# Two Helices on the Strands of the ATP Synthase Epsilon Chain

The surface covered here is a sheet-like face of the ATP synthase epsilon chain. Its strands offer leucines, a tyrosine and a few polar groups; nearby loops add prolines and an acidic residue. The epsilon chain belongs to the rotary enzyme that makes ATP. The binder is a helical miniprotein of 88 residues.

Target sequence: MARTPFQVEILSPEGEVFNDEVEMLSTRTAVGSIGVLANHQPLLALLEPAELRLYRSESDVLTFAQGEGYLQMSGNHALVLVDEVYERDQIDVGDLRERLRKVEERLSSAEDDSEEQRTAQREQRRFEAFIKMAEGPSGS

Starting binder sequence: SDEGLSPEERKERKKLHIYLRYLFSKELAEELIEKLEEYGEEASEFFAKLLQAVSEAIDRNPRATEKEKQELVDEGKRLAREYIRENQ

Predicted complex (target, then binder):
């Protein structure tokens, strides 16, 4: 009944967000949703802004709003590398809306096909996704 | 070791260590995902070992300058590129 645990480490530029054992990790990659268990074959995947769920048991689930990044997995250790991540209840929608407004201003002045434009577009998508996660129906 | 460091110095060292671990791992992941045809046991073991080696080097020199820490990260990147070249 209980699944084999494996270590999950979530890192962001601001610090270590999580480093503990779970039974399953689920999130969204560039090619679709993924669920990861202990001893999963090696995996390196590009992450999109989405919900990241850590299952400590079937009934004990931690939920994060995850930004773009990477998931690296070997046997008993998953490494989640994300530009920005929050526990669901830590999302500050007001702050995100203000940051979104500023990003939209940067986009209006950015040169087409520039690094500035690409960076602003990534941020815009992340902030929109986080707001949607905070304001939409939770996994109910 | 952490002997002789104040609580504030230990906190700042830990923050820097986590940041460098994040930065290096992200750049390594980006290089591998773009350039390696398949990600298998050898690649995942290389990733883990290289990250551990860089992390330990940073720990051994907690008062290293930003330049010295960048040199460690640059050496890690060089090894990553060499691995990719040899395993494409």
């Amino acid at each position: 009944m209980a699944r084999t645990p494996f270590q999950v480490e979530i890192l962001s530029p601001e610090g270590e967000v999580f480093n503990d054992e779970v039974e399953m990790l689920s999130t969204r990659t560039a090619v679709g949703s993924i669920g990861v268990l202990a001893n999963h074959q090696p995996l390196l995947a590009l992450l999109e802004p989405a919900e990241l769920r850590l299952y400590r048991s079937e009934s004990d689930v931690l939920t994060f709003a995850q930004g773009e990044g990477y998931l690296q997995m070997s046997g008993n250790h998953a490494l989640v590398l994300v530009d920005e991540v929050y526990e669901r209840d830590q999302i500050d929608v007001g702050d995100l809306r203000e940051r979104l407004r500023k990003v939209e201003e940067r986009l209006s002045s950015a040169e087409d096909d520039s690094e500035e434009q690409r960076t602003a577009q990534r941020e815009q998508r992340r902030f929109e996704a986080f707001i949607k996660m905070a304001e939409g129906p939770s996994g109910s | 070791s952490d002997e002789g460091l104040s609580p504030e110095e230990r906190k700042e060292r830990k923050k820097l260590h986590i940041y460098l671990r994040y930065l290096f791992s992200k750049e390594l992941a980006e290089e591998l995902i773009e350039k390696l045809e398949e990600y298998g046991e050898e690649a995942s073991e290389f990733f883990a070992k290289l990250l551990q080696a860089v992390s330990e080097a940073i720990d051994r020199n907690p008062r290293a300058t930003e330049k010295e820490k960048q040199e460690l990260v640059d050496e890690g990147k060089r090894l990553a590129r060499e691995y990719i070249r040899e395993n494409q």

In the starting model, helix 1 of the binder does most of the work. Binder R21 forms a salt bridge with target E9, Y22 hydrogen-bonds to target D83, and K26 pairs its charge with the same D83. Binder L32 and I33 cover target L44, while helix 2 leans on target P42, Q72 and L79. No assay stands behind any of this: structures and outcomes alike are computed, not measured. Each candidate is compared with the parent sequence, the best design so far.

## The charged and aromatic contacts near target E9 and D83

Problem: Which direction does binding move with R21Q, made on the starting design?

Solution: Sharply downward, by prediction, so the parent sequence stays. In the parent, R21 on helix 1 pairs with target E9 and rests against target L11. The candidate gives no reliable pose, so its new contacts cannot be read. Glutamine is polar but uncharged, and the likely cost is the salt bridge to E9.

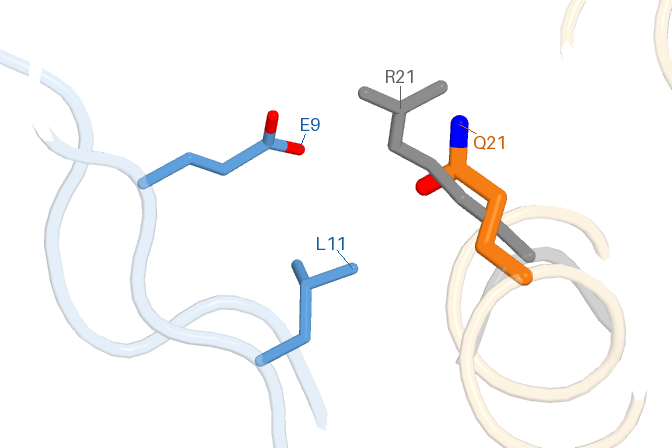
R21Q on helix 1, laid onto the earlier design's pose, with target E9 and L11; the old side chain is gray, the new one orange and the target's residues blue. The close-ups each come from a single predicted structure, whose polar contacts are dashed; the text follows the consensus of the predictions, so the two can differ.

Problem: Is Y22F expected to increase the affinity of the binder for the target?

Solution: No; a large decrease is expected, and the mutation is not kept. Y22, also on helix 1, lies against target L11, S12, P13 and L81 and hydrogen-bonds to target D83. Phenylalanine keeps the aromatic ring but lacks the hydroxyl, so it cannot make that hydrogen bond. This is the probable reason, though the candidate has no dependable pose to confirm it.

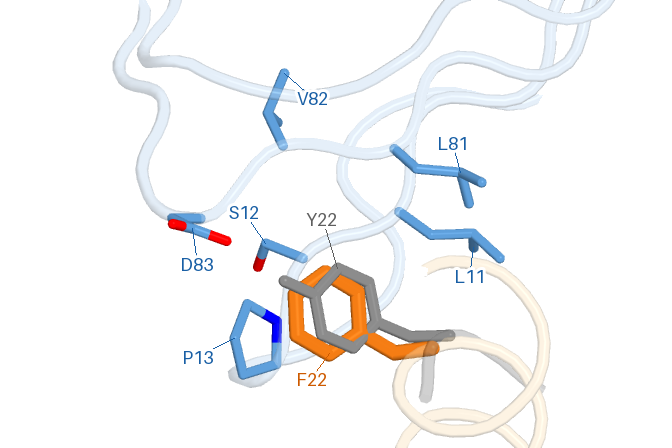
Y22F, laid onto the earlier design's pose, with target L11, S12, P13, L81, V82 and D83.

Problem: Does the Y22D variant still hold onto the target as well as before?

Solution: No, it is predicted to hold on far less well, and the parent sequence is unchanged. Aspartate gives up the ring that covers target L11, P13 and L81, and it brings a negative charge to a site facing target D83, itself acidic. Loss of aromatic surface and repulsion between like charges would both fit the result. Again the model settles on no trustworthy pose.

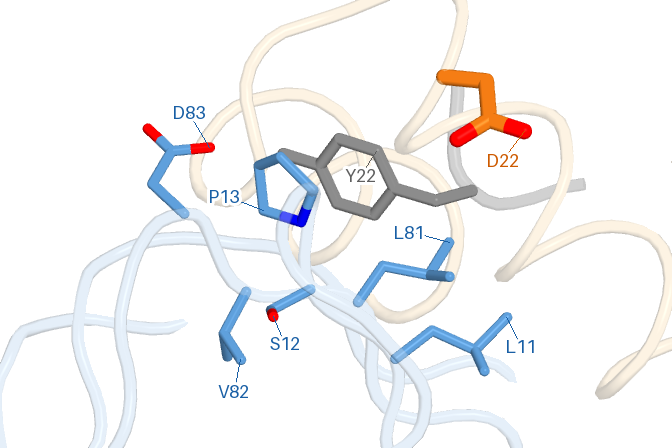
Y22D, laid onto the earlier design's pose, with target L11, S12, P13, L81, V82 and D83.

Problem: Good or bad for binding: R21Y + Y22H?

Solution: Bad, and by a wide margin in the prediction; neither mutation is carried forward. Together they remove the arginine that pairs with target E9 and the tyrosine that reaches target D83. Tyrosine at 21 has no positive charge to offer E9, which may explain part of the loss. The model finds no convincing pose, and the pair cannot show how much each mutation costs.

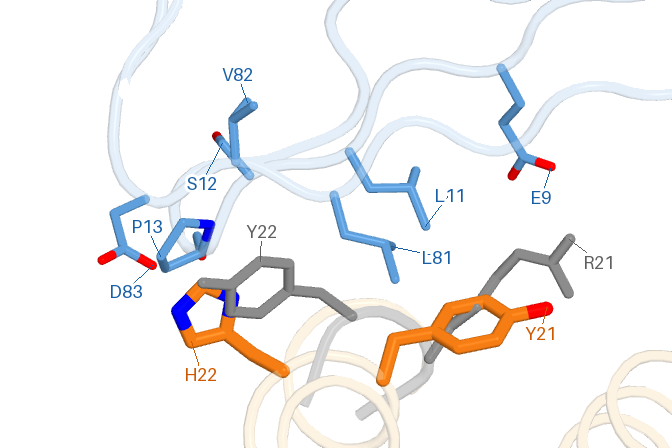
R21Y + Y22H, laid onto the earlier design's pose, with target E9, L11, S12, P13, L81, V82 and D83.

## Helix 1 beside target L44 and Y70

Problem: Evaluate how L32I affects this binder compared with the parent sequence.

Solution: It probably outperforms the parent, by a plain margin, and becomes the new parent sequence. Position 32 touches target L44 before and after, as expected when one hydrophobic side chain replaces another of equal size. The larger change is elsewhere: the modelled pose shifts. Binder Y39 lets go of target P42, L43 and L44, while helix 2 gains contacts from E45 to P42 and from A48 to P42 and L43. Why this scores better is not clear from the contacts alone.

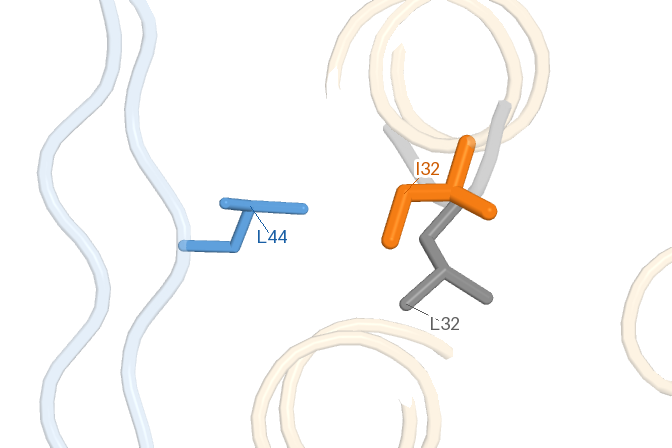
L32I on helix 1, with target L44.

Problem: Classify the effect of F24Y + E30R on binding to the target as increased, decreased, or unchanged.

Solution: Increased, plainly, in the prediction; both mutations enter the parent sequence. Residue 24 has no steady contact with the target as phenylalanine or as tyrosine. Residue 30 lies against target Y70 both as glutamate and as arginine, though its charge flips from negative to positive. Elsewhere, binder I33 loses its contact with target A45. The contacts do not explain the gain, and the pair cannot say which mutation brings it.

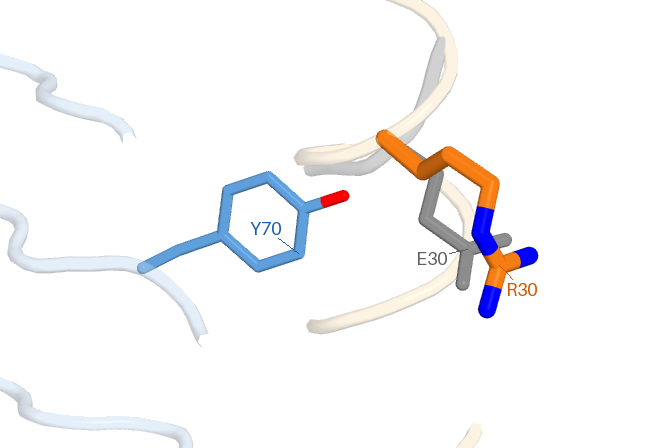
E30R, from the F24Y + E30R candidate, with target Y70.

Problem: Which direction does binding move with R30D + L51H?

Solution: Far downward, according to the model, and the parent sequence stays. Before the change, R30 rests on target Y70 and L51, on helix 2, rests on target Q72. The candidate has no pose firm enough to show what replaces them. One mutation reverses a charge and the other puts a polar ring where a hydrophobic side chain was. Either could do the harm, and nothing here separates them.

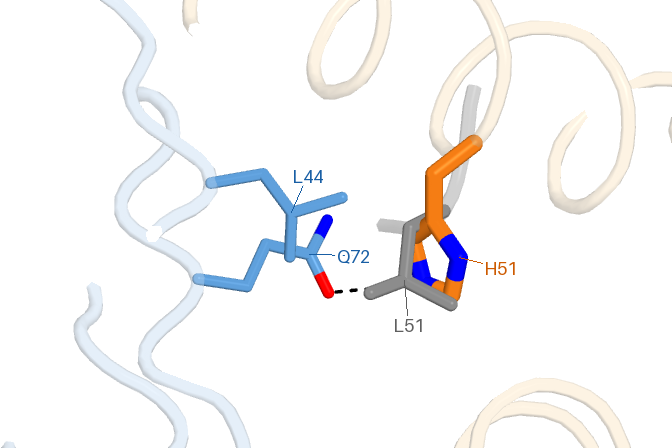
L51H, from the R30D + L51H candidate, with target L44 and Q72.

## Target L46 and L44, seen from both helices

Problem: Is E37L expected to increase the affinity of the binder for the target?

Solution: No; a plain decrease is expected, so E37 remains. This helix 1 glutamate only grazes target L46, and the leucine makes no lasting contact at all. Such a slight contact cannot account for the drop. Added hydrophobicity does not help by itself when it finds no partner on the target.

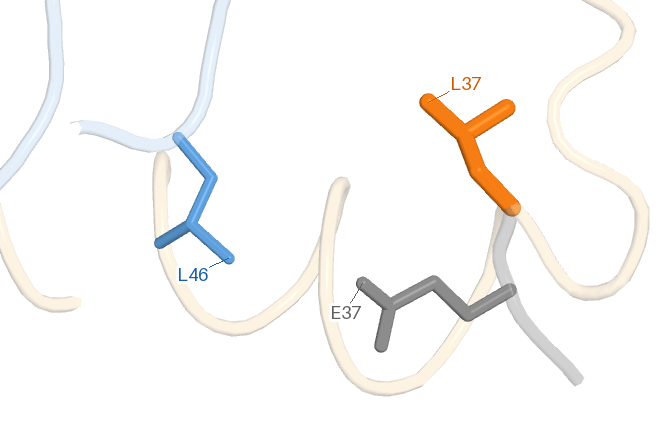
E37L on helix 1, with target L46.

Problem: Does the F47M variant still hold onto the target as well as before?

Solution: Yes, just as well, in the prediction, though with no gain the parent sequence keeps its phenylalanine. In the current pose, F47 on helix 2 makes only a marginal contact with target L44, and methionine does the same. Both side chains are hydrophobic, which probably explains why the exchange is neutral.

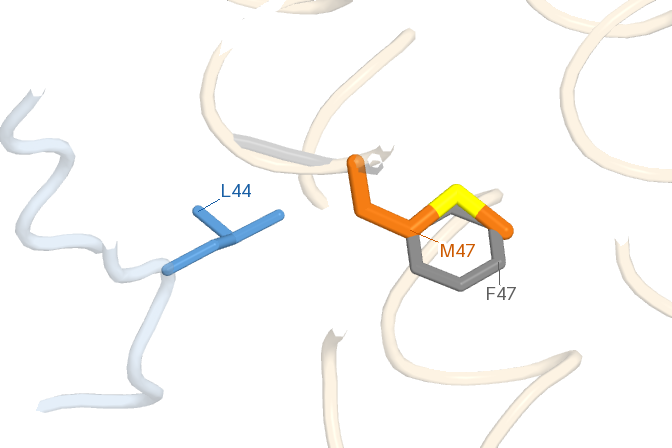
F47M on helix 2, with target L44.

Problem: Good or bad for binding: I32L?

Solution: Good, by a plain predicted margin, and the candidate becomes the new parent sequence. This restores the leucine of the starting design, now alongside Y24 and R30. Contact with target L44 persists. Binder I33 regains target A45, and the Q52 side chain gains a hydrogen bond to the backbone of target H77, while R30 loses Y70. The added contacts may help. Since the opposite exchange also scored better earlier, the preference at 32 seems to depend on the rest of the design.

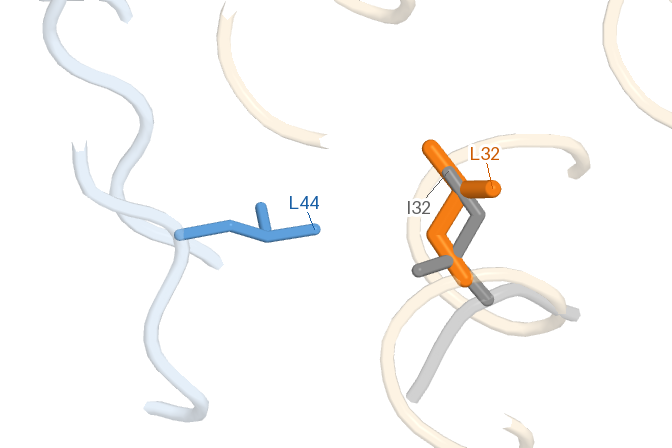
I32L on helix 1, with target L44.

## Target G15 and E16, and the P42 loop

Problem: Evaluate how I18Y affects this binder compared with the parent sequence.

Solution: It probably matches the parent, and I18 is kept. Isoleucine at this helix 1 position lies against target G15 and E16. Tyrosine holds both contacts and adds a hydrogen bond to E16. That extra bond brings no predicted benefit, and the contacts do not show why.

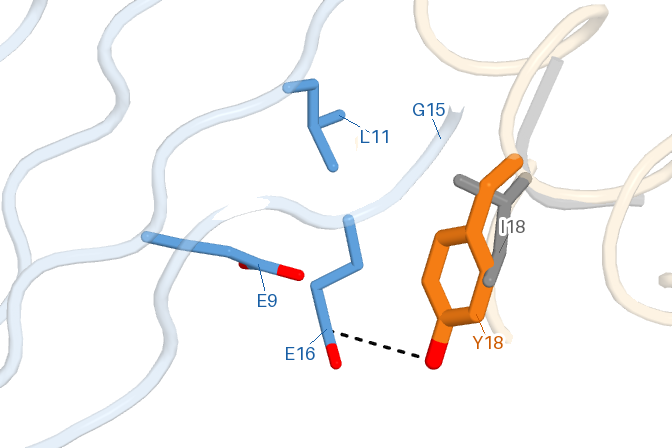
I18Y on helix 1, with target E9, L11, G15 and E16.

Problem: Classify the effect of E45K + L51K on binding to the target as increased, decreased, or unchanged.

Solution: Decreased, and heavily, by prediction; the parent sequence stands. E45 loses target P42 and L51 loses target Q72, with neither lysine finding a steady partner. Binder A48 also loses P42, L43 and the hydrogen bond from its backbone to Q72, while F47 gains contact with Q72. Replacing hydrophobic L51 with a charged residue is a plausible cause, but the two mutations are not tested apart here.

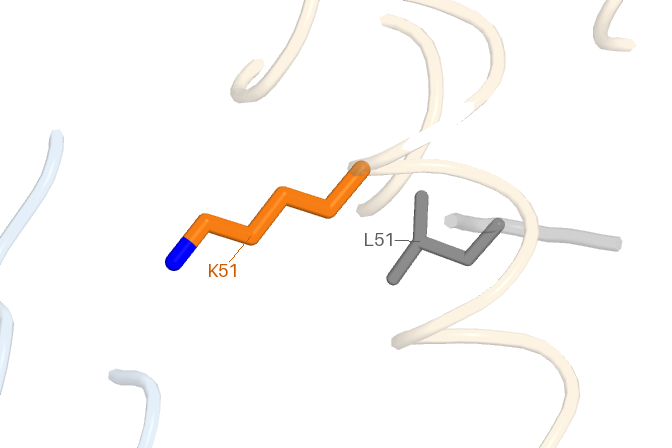
L51K, from the E45K + L51K candidate, with the old binder laid onto the new pose; no target residue is close enough to be drawn.

Problem: Which direction does binding move with K49I?

Solution: Nowhere; it stays flat in the prediction, and K49 is retained. The side chain rests on target P42 either way. The lysine's positive charge therefore seems to matter little at this helix 2 position.

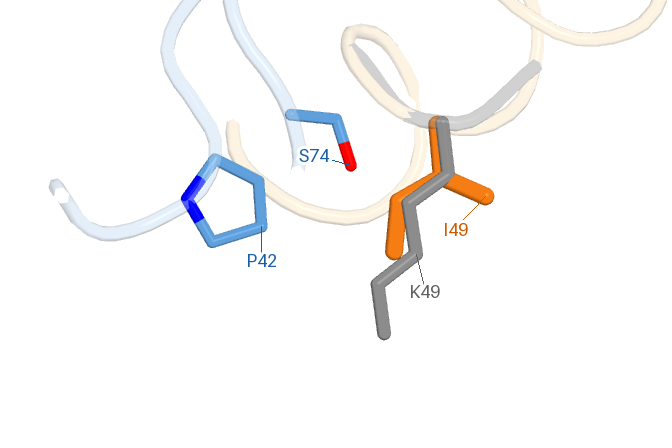
K49I on helix 2, with target P42 and S74.

## Target E9, the leucine strand and P42 once more

Problem: Is R21K expected to increase the affinity of the binder for the target?

Solution: No; no change is expected, and the parent sequence keeps R21. Lysine preserves both the salt bridge with target E9 and the contact with target L11, and its positive charge is the likely reason it can stand in. Elsewhere R30 touches target Y70 again and Q52 hydrogen-bonds to target S74, but binder D59 comes near E9, which carries the same negative charge.

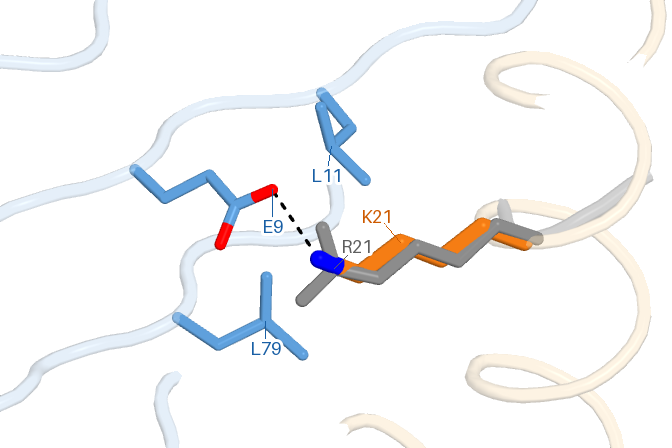
R21K on helix 1, with target E9, L11 and L79.

Problem: Does the Y19L + I33V variant still hold onto the target as well as before?

Solution: Yes, just as well, as modelled, but neither mutation is adopted. Leucine at 19 still covers target P13. Valine at 33 keeps target L44 and Y70 but loses A45 and L46, as a smaller side chain might. The pair is neutral overall; whether one mutation offsets the other is unknown.

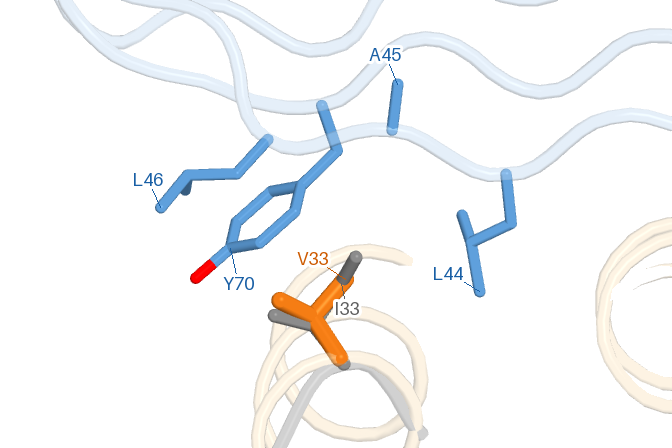
I33V, from the Y19L + I33V candidate, with target L44, A45, L46 and Y70.

Problem: Good or bad for binding: E45I?

Solution: Neither good nor bad, by prediction, so E45 stays in the parent sequence. Isoleucine keeps the contact with target P42 and adds one with target Q41. The glutamate's negative charge does not appear to be needed here, and the extra contact earns nothing visible.

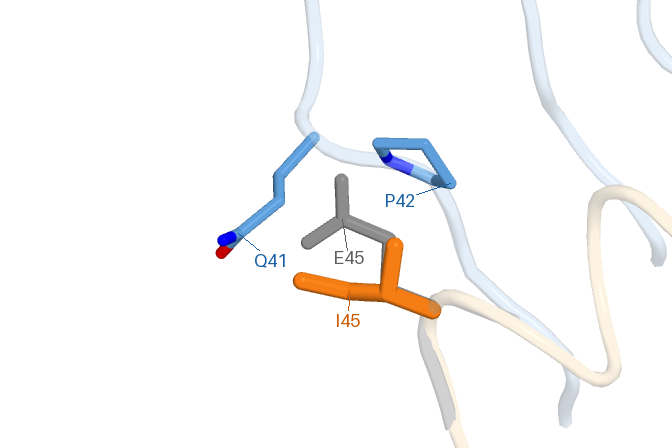
E45I on helix 2, with target Q41 and P42.

## The design that stands at the end

The overall best is the parent sequence set by I32L. It differs from the starting design only by F24Y + E30R, since position 32 is leucine again, and it is predicted to bind far better than the start.

Final binder sequence: SDEGLSPEERKERKKLHIYLRYLYSKELARELIEKLEEYGEEASEFFAKLLQAVSEAIDRNPRATEKEKQELVDEGKRLAREYIRENQ

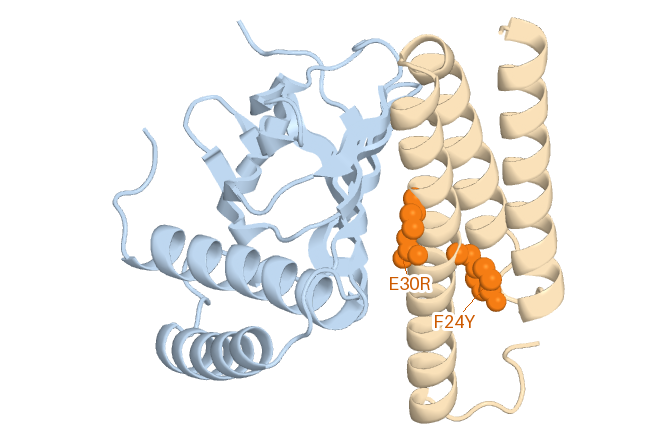
The whole final complex, with the target pale blue, the binder pale orange and the side chains that differ from the start shown as orange spheres.

## What this surface wants from a binder

The predictions favor a positive charge at binder position 21, facing target E9: arginine and lysine score alike, while uncharged glutamine fails. At position 22 they favor tyrosine, which supplies both an aromatic ring and a hydrogen bond to target D83. Phenylalanine and aspartate each score far worse there.

Positions 32 and 33 call for hydrophobic side chains against target L44. Leucine and isoleucine both serve at 32, depending on the rest of the sequence, and valine is tolerated at 33 when paired with Y19L. On helix 2, a hydrophobic residue at 51 is the cautious choice, because both polar replacements came with large losses, though always beside a second mutation. Positions 45 and 49, near target P42, accept isoleucine without gain.

Arginine at 30 belongs to the best design, but its own contribution is unproven. What to avoid is clearer: losing the positive charge at 21, altering Y22, or adding a leucine at 37, where it finds no partner. An extra contact or hydrogen bond is no guarantee of a better prediction.